# Fitting a nanobody to a Chloroflexota nucleotidyltransferase domain

A methionine opens the target chain, and it lies right in the binding site, along with a nearby helix and the chain's far end. The target is a nucleotidyltransferase domain-containing protein from Chloroflexota, possibly just one domain of it, and the binder is a 114-residue nanobody. None of these binders has been made or assayed, so all structures and binding effects are computed.

Target: MSKATTAALQEVKQALIDLYGVRFNQLVLYGSYARGAATAASDVDLMVVLNDDVNPATEIERLNSTVSDICLRHDLLISTFPVSLVWFEQQRSPLFLNIRREGVPL

Starting nanobody: DVQLQESGGGLVQAGGSLRLSCAASGSILDFDIVGWWRQAPGKEREFVARIWDDTDTLLADSVKGRFTISIDSAENTLALQMNRLKPEDTAVYYCFAIDDERYWGQGTQVTVSS

Modelled complex:
């Protein structure tokens, strides 16, 4: 990752801690950036794990302006996927299996 | 090209301690993320600990309070101090690093006897 990408991700993590407070569990880097296979066209894929029940559409709307501002200022594409901790620990789809194998908690 | 080499694994009794080291061929401080994963027999690889941007440390819940991760910049090594080891900690431990690519070490065996 570049220094600009690192700075953007640090800013995202802090913004999510501020936005969610005690609901915030962890932020997980996954996808091509976690595999070391990212290109200039790749999104930075982030899973936002929250301690309580999650409606993904509601949470995306809640975090959209903050993440979009950070993307614009750092010239990055950041994709967020909010999930509950229960789903994060228990879901057995290929996505969650890959995250357990290669995802990096930030 | 970057090479990572782990050392310090071995056999230890439950309750004991081990210190793993990971030597890097490049500067350890130039990576964005460095850390440790482990794989127990018949299980998937699991995250143990990482350092982000040289200073921000995070450990998996299963090892918090028992393991400590650090960088020794003078020795150009990443270390994992493992205390109060349990049989469940038995695994091959892999050093990893990320910059524009992801690098793995070859692994070092840790065996904790009951």
């Amino acid at each position: 990752m570049s220094k600009a990408t690192t700075a953007a991700l640090q800013e995202v993590k802090q913004a999510l801690i501020d936005l969610y407070g005690v609901r915030f569990n962890q932020l997980v880097l996954y996808g091509s950036y976690a595999r070391g296979a990212a290109t200039a066209a790749s999104d930075v894929d982030l899973m936002v794990v929250l301690n309580d029940d999650v409606n993904p559409a509601t949470e995306i709307e809640r975090l959209n302006s903050t993440v979009s501002d950070i993307c614009l200022r750092h010239d990055l594409l950041i994709s967020t996927f909010p999930v509950s901790l229960v789903w994060f620990e228990q879901q057995r789809s290929p996505l969650f299996l890959n995250i357990r194998r290669e995802g990096v908690p930030l | 090209d970057v090479q990572l080499q782990e050392s310090g694994g071995g056999l230890v009794q439950a309750g004991g301690s081990l210190r793993l080291s990971c030597a890097a061929s490049g500067s350890i401080l130039d990576f964005d993320i460095v850390g440790w994963w482990r794989q127990a027999p018949g299980k998937e690889r699991e995250f143990v600990a990482r350092i982000w941007d040289d200073t921000d440390t995070l450990l998996a819940d299963s090892v918090k309070g028992r393991f400590t991760i650090s960088i020794d910049s003078a020795e150009n090594t990443l270390a994992l101090q493992m205390n109060r080891l349990k049989p469940e900690d038995t695994a091959v431990y892999y050093c990893f690093a990320i910059d524009d690519e992801r690098y793995w070490g070859q692994g070092t065996q840790v065996t904790v006897s009951s």

Numbering runs sequentially along each chain, with no antibody scheme. Each trial edits the reference, meaning the best design so far, and is compared with it.

## The ends of the target chain

Problem 1: If we make D99S in CDR3, do we lose affinity?

Solution: No, predicted affinity is kept. The binder's Asp99 makes a backbone-to-backbone hydrogen bond with target Met1, and serine does the same. That bond needs no particular side chain, which may explain the indifference. The reference stays.

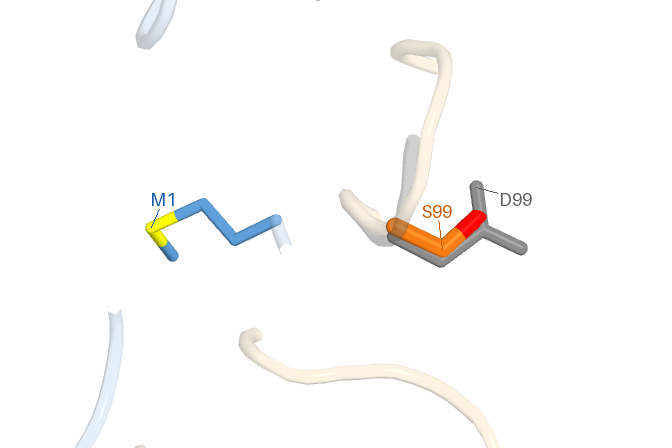
D99S beside target Met1, with the old side chain in gray, the new one in orange and target residues in blue. In every panel, a dashed line is a polar contact in that particular model; the description keeps to bonds found in a majority of the models.

Problem 2: Could you tell me whether L58M in CDR2 improves affinity?

Solution: No, modelled affinity is steady. Leucine and methionine both rest against target Pro105, and one medium-sized hydrophobic side chain seems as good as the other. The edit is not kept.

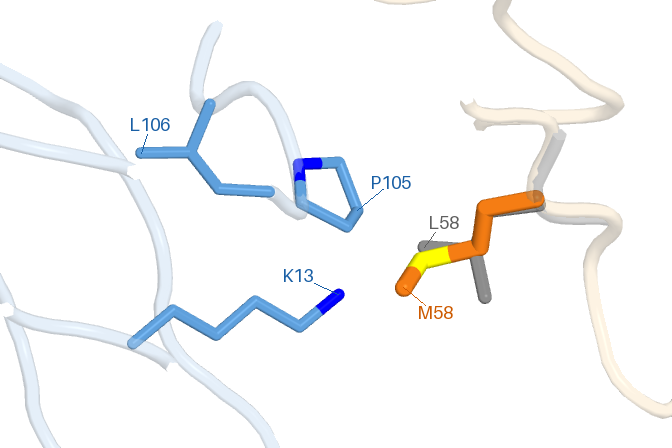
L58M with target Lys13, Pro105 and Leu106.

Problem 3: Suppose the reference acquires R50H in CDR2. Which way does binding move?

Solution: Sharply downward, in the prediction. The binder's Arg50 hydrogen-bonds to the backbone of target Pro105 and Leu106 and lies against Leu106. The shorter histidine keeps only the Pro105 bond, and the binder's Ile33 loses target Met1 and Val104. Arginine's reach apparently outweighs the cost of sitting near the positive target Lys13, and we keep it.

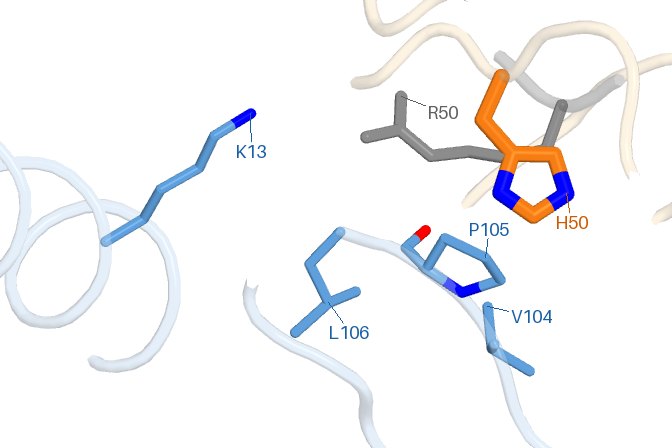
R50H with target Lys13, Val104, Pro105 and Leu106.

## Around the target's Ala34 and Pro105

Problem 4: Does making I98L in CDR3 cost us affinity?

Solution: No, we gain a great deal of predicted affinity. Isoleucine only grazes target Tyr33, Ala34 and Val104, whereas leucine settles against Ala34. Leucine branches farther from the backbone, which may suit this surface better.

The binder's Trp37 also trades target Arg101 for Val104, while its Ile33 leaves target Met1 and its Arg102 loses a hydrogen bond to target Glu102. The benefit may therefore involve a wider reseating. This design becomes the reference.

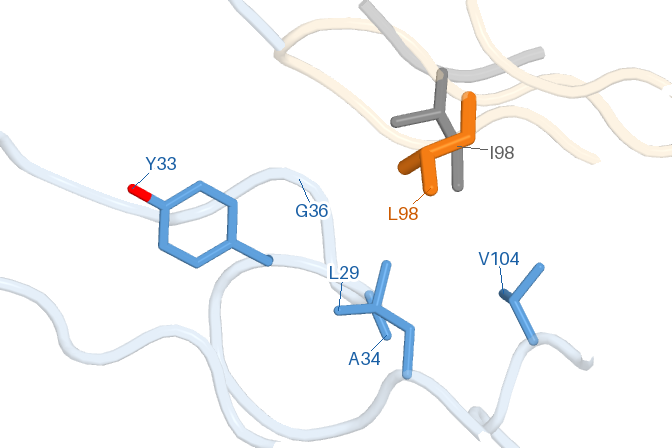
I98L with target Leu29, Tyr33, Ala34 and Val104.

Problem 5: Can you say whether L58M improves affinity on this new reference?

Solution: No, computed affinity is again steady. Methionine now only skims target Lys13, Pro105 and Leu106, so leucine's packing on Pro105 seems to contribute little. The reference is unchanged.

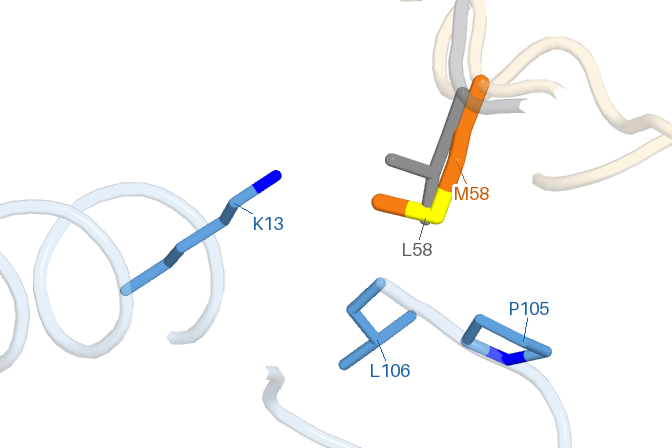
L58M on the Leu98 design, with target Lys13, Pro105 and Leu106.

## The target's first helix and Leu106

Problem 6: If the reference acquires D32Y/R50Y/W52F, where does binding go?

Solution: Far downward, by prediction, and the variant has no reliable docked position. The edits replace the binder's Asp32 in CDR1, which hydrogen-bonds to target Met1, along with Arg50 and Trp52, which covers target Leu9, Gln10 and Leu106. Losing arginine is a plausible cause, but the effects cannot be separated. We discard the set.

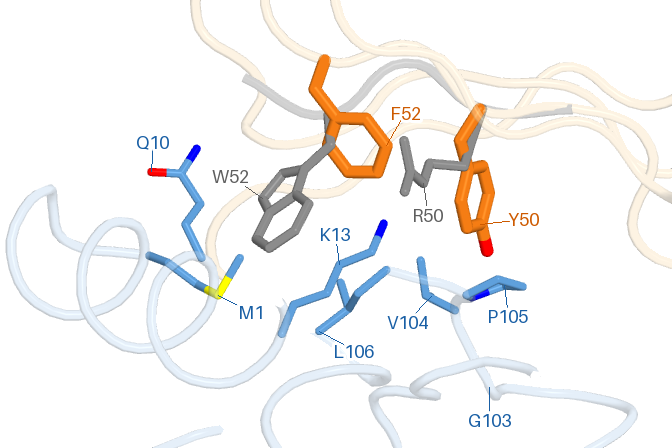
W52F and R50Y overlaid on the reference pose, with target Gln10, Lys13, Pro105 and Leu106.

Problem 7: If we make D32W/W52M/D53H, do we lose affinity?

Solution: Yes, predicted affinity falls. The binder's Trp32 spreads over target Met1, Thr6, Leu9, Leu29 and Leu106, but lacks aspartate's hydrogen bond to Met1. In CDR2, Met52 retains only target Leu106, and His53 touches target Thr6 and Gln10 without aspartate's bond to Gln10. The added hydrophobic contact apparently cannot repay these losses, and the reference stands.

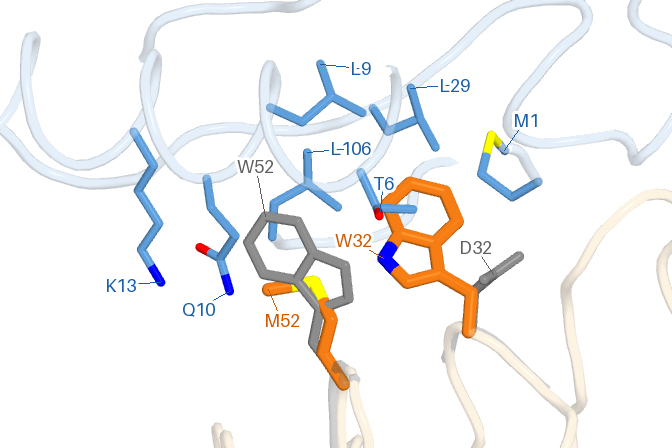
D32W and W52M with target Met1, Thr6, Leu9, Gln10 and Leu106.

Problem 8: Would you tell me whether D56S in CDR2 improves affinity?

Solution: No, modelled affinity drops. The binder's Asp56 only brushes target Lys13, and serine makes no consistent contact, so contacts explain little. Aspartate's charge may help offset Lys13 and the binder's own Arg50 from a distance. Asp56 stays.

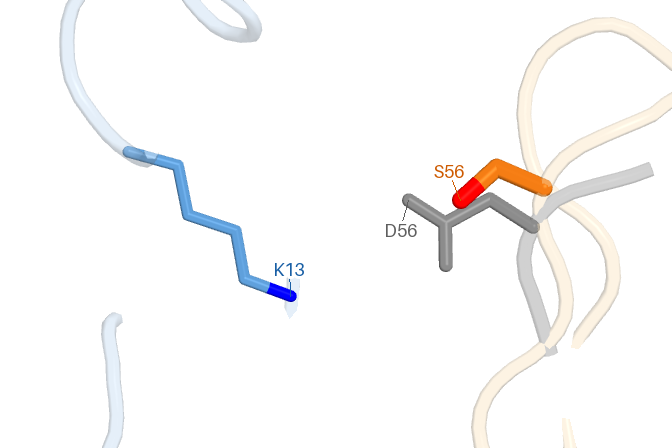
D56S near target Lys13.

Problem 9: Imagine the reference with R50G. Which way does binding move?

Solution: Steeply downward, as computed, with no dependable pose. Glycine has no side chain to reach the backbone of target Pro105 and Leu106. Together with the histidine result, this suggests that the binder's Arg50 is an anchor, and it remains.

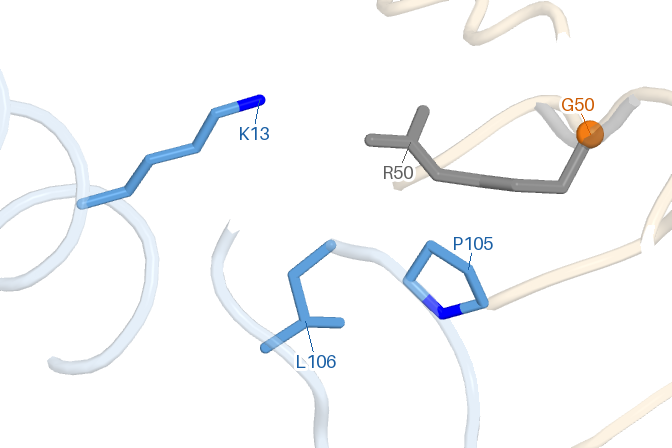
R50G overlaid on the reference pose, with target Lys13, Pro105 and Leu106.

## The target's Val104 and N-terminus

Problem 10: Do we lose affinity by making D32P/I33V/F96G?

Solution: Yes, predicted affinity falls. The binder's Pro32 touches target Met1 but cannot hydrogen-bond to it. Val33 still meets target Val104, but Gly96 in CDR3 gives up phenylalanine's contact there, and the binder's Trp37 loses it too. Uncovering Val104 may be part of the cost, despite new hydrogen bonds to the backbone of target Arg101 and Glu102. Nothing carries forward.

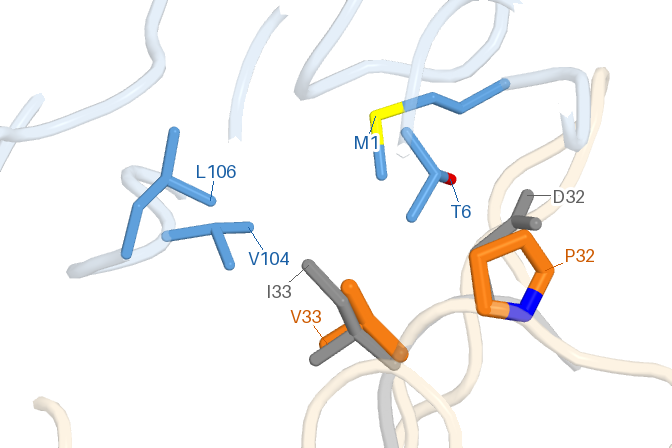
D32P and I33V with target Met1, Thr6, Val104 and Leu106.

Problem 11: I'd like to know whether L29S/W52F/L98F improves affinity.

Solution: No, computed affinity drops heavily. Binder position 29 in CDR1 has no lasting contact before or after. Phe52 picks up target Thr6 but loses Leu9, while Phe98 adds target Met1 and Leu29 to its Ala34 contact. The binder's Trp37, Asp53 and Leu58 all lose packing, hinting at a poorer overall fit, though no single edit can be blamed. We keep the reference.

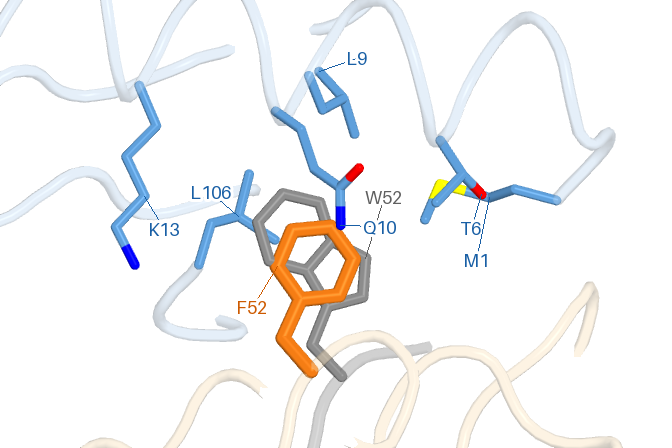
W52F with target Thr6, Leu9, Gln10 and Leu106.

Problem 12: Were the reference to acquire I33F/L58M/D99T, which way would binding move?

Solution: Downward, according to the prediction. The binder's Phe33 reaches target Met1 and Leu106 as well as Val104, Met58 stays on target Pro105, and Thr99 scarcely meets Met1, like aspartate in this reference. The binder's Arg102 gains a salt bridge to target Glu102, but its Trp37 loses Val104, perhaps crowded out by the new ring. The set is dropped.

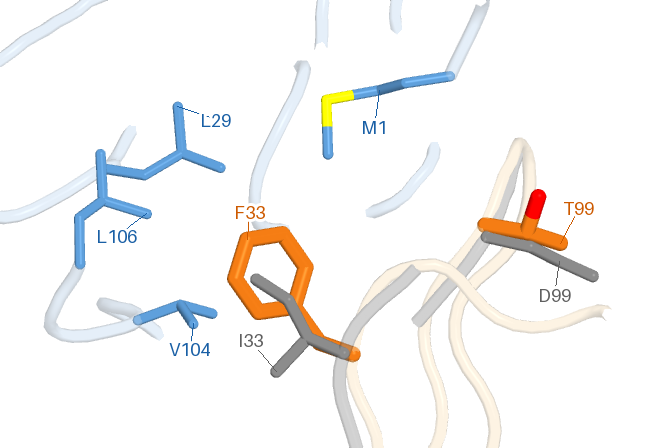
I33F and D99T with target Met1, Leu29, Val104 and Leu106.

Problem 13: If we make D32E/L58M/D99S, do we lose affinity?

Solution: No, we gain predicted affinity. The binder's Glu32, one carbon longer than aspartate, gives up the hydrogen bond to target Met1 but lies along Met1, Ser2 and Lys3. It forms a salt bridge with Lys3 and a hydrogen bond with target Thr6. Ser99 restores the backbone bond to Met1, and Met58 hardly engages. The binder's Ile33 also regains Met1, and its Trp52 adds Thr6.

L58M and D99S were each neutral on earlier references, so glutamate is the likeliest contributor, though it is never tried alone. All three edits enter the new reference.

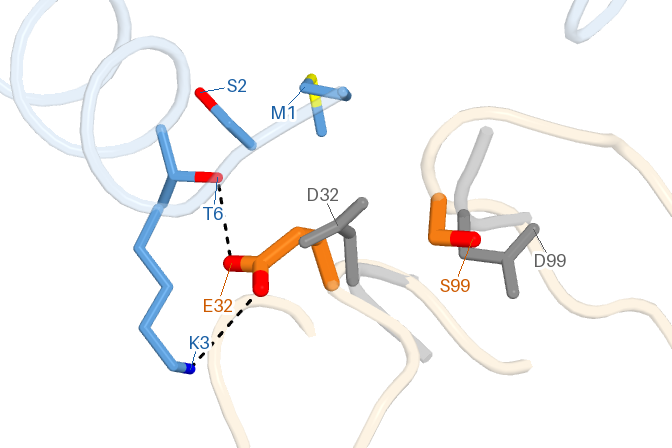
D32E and D99S with target Met1, Ser2, Lys3 and Thr6.

## From the target's first helix to Arg35

Problem 14: Could you tell me whether W52Q improves affinity?

Solution: No, modelled affinity drops steeply. The binder's Trp52 spans target Thr6, Leu9, Gln10 and Leu106, while glutamine leaves Leu9 and only grazes the rest. A broad ring seems needed to cover the spot where the helix meets the chain's end. Tryptophan stays.

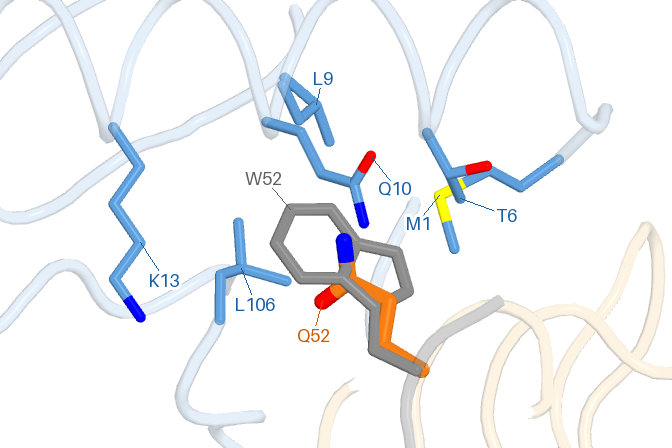
W52Q with target Thr6, Leu9, Gln10 and Leu106.

Problem 15: Suppose the reference takes on E32F/R50L/L98W. Where does binding go?

Solution: Far downward, in the prediction, with no trustworthy pose. These hydrophobic side chains cannot form the salt bridge to target Lys3 or the hydrogen bonds to target Pro105 and Leu106, and tryptophan may be too bulky beside target Ala34. Their shares of the loss are unknown, and none is kept.

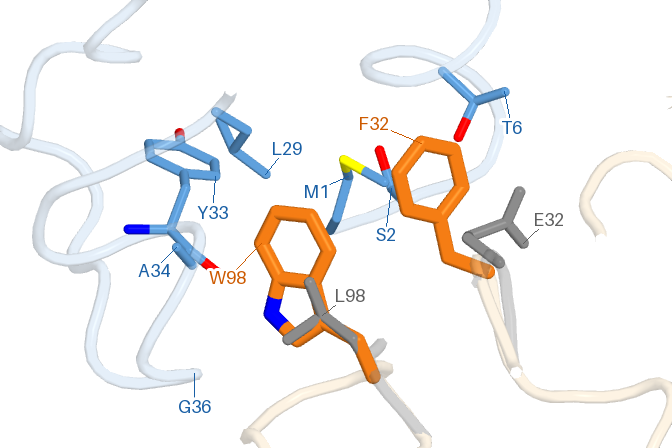
E32F and L98W overlaid on the reference pose, with target Met1, Thr6, Leu29 and Ala34.

Problem 16: Does making L98I/D100N/R102Y in CDR3 cost us affinity?

Solution: Yes, predicted affinity falls a long way, and the docking becomes uncertain. In the reference, the binder's Leu98 meets target Ala34, Asp100 hydrogen-bonds to the backbone of target Met1, and Arg102 lies against target Arg35. Undoing I98L probably hurts, but the starting design docks with isoleucine, so the other edits may contribute too. The reference holds.

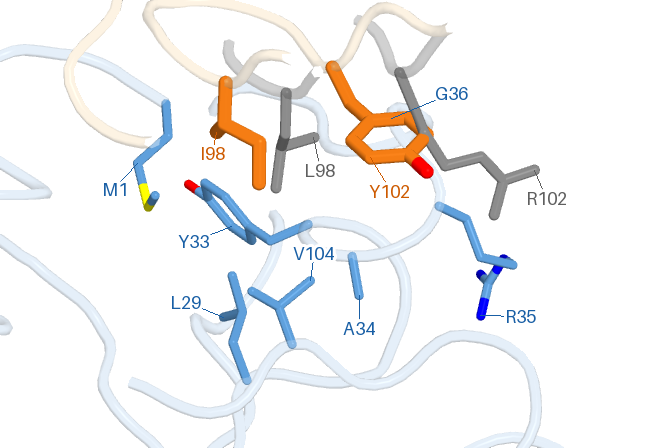
R102Y and L98I with target Met1, Tyr33, Ala34 and Arg35.

## The whole interface

The best design comes from trial 13 and carries D32E/L58M/I98L/D99S. It has a confidently modelled interface and is predicted to bind far better than the starting nanobody.

Final nanobody: DVQLQESGGGLVQAGGSLRLSCAASGSILDFEIVGWWRQAPGKEREFVARIWDDTDTMLADSVKGRFTISIDSAENTLALQMNRLKPEDTAVYYCFALSDERYWGQGTQVTVSS

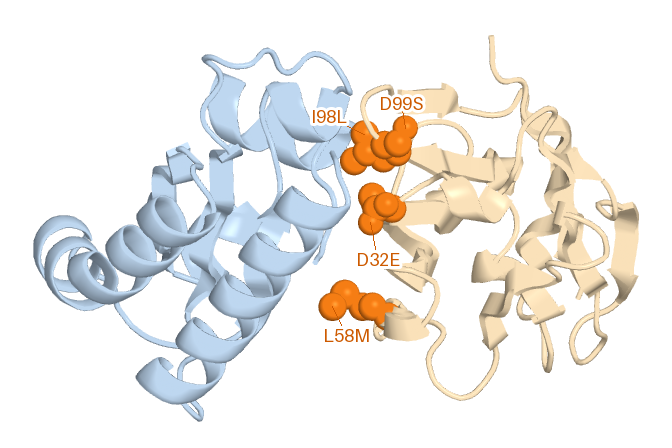
The final complex, with the target in pale blue, the binder in pale orange and the changed side chains as orange spheres.

The predictions favor a binder that holds both ends of the target chain. Single edits give the clearest support to three binder residues: the long, hydrogen-bonding Arg50 at target Pro105 and Leu106, the broad Trp52 across the first helix and Leu106, and Leu98 against target Ala34. They also favor keeping the acidic Asp56 near target Lys13.

With less certainty, they favor glutamate at binder position 32 to reach target Lys3 and Thr6, Asp53 to bond with target Gln10, and hydrophobic cover of target Val104 by Ile33, Trp37 and Phe96. Binder position 58 accepts leucine or methionine, and position 99 accepts aspartate or serine.

The predictions argue against replacing the binder's Arg50 or shrinking its Trp52. Extra bulk also calls for caution: every combination with a new aromatic ring at binder position 32, 33 or 98 is predicted to bind worse, even when that ring touches more of the target.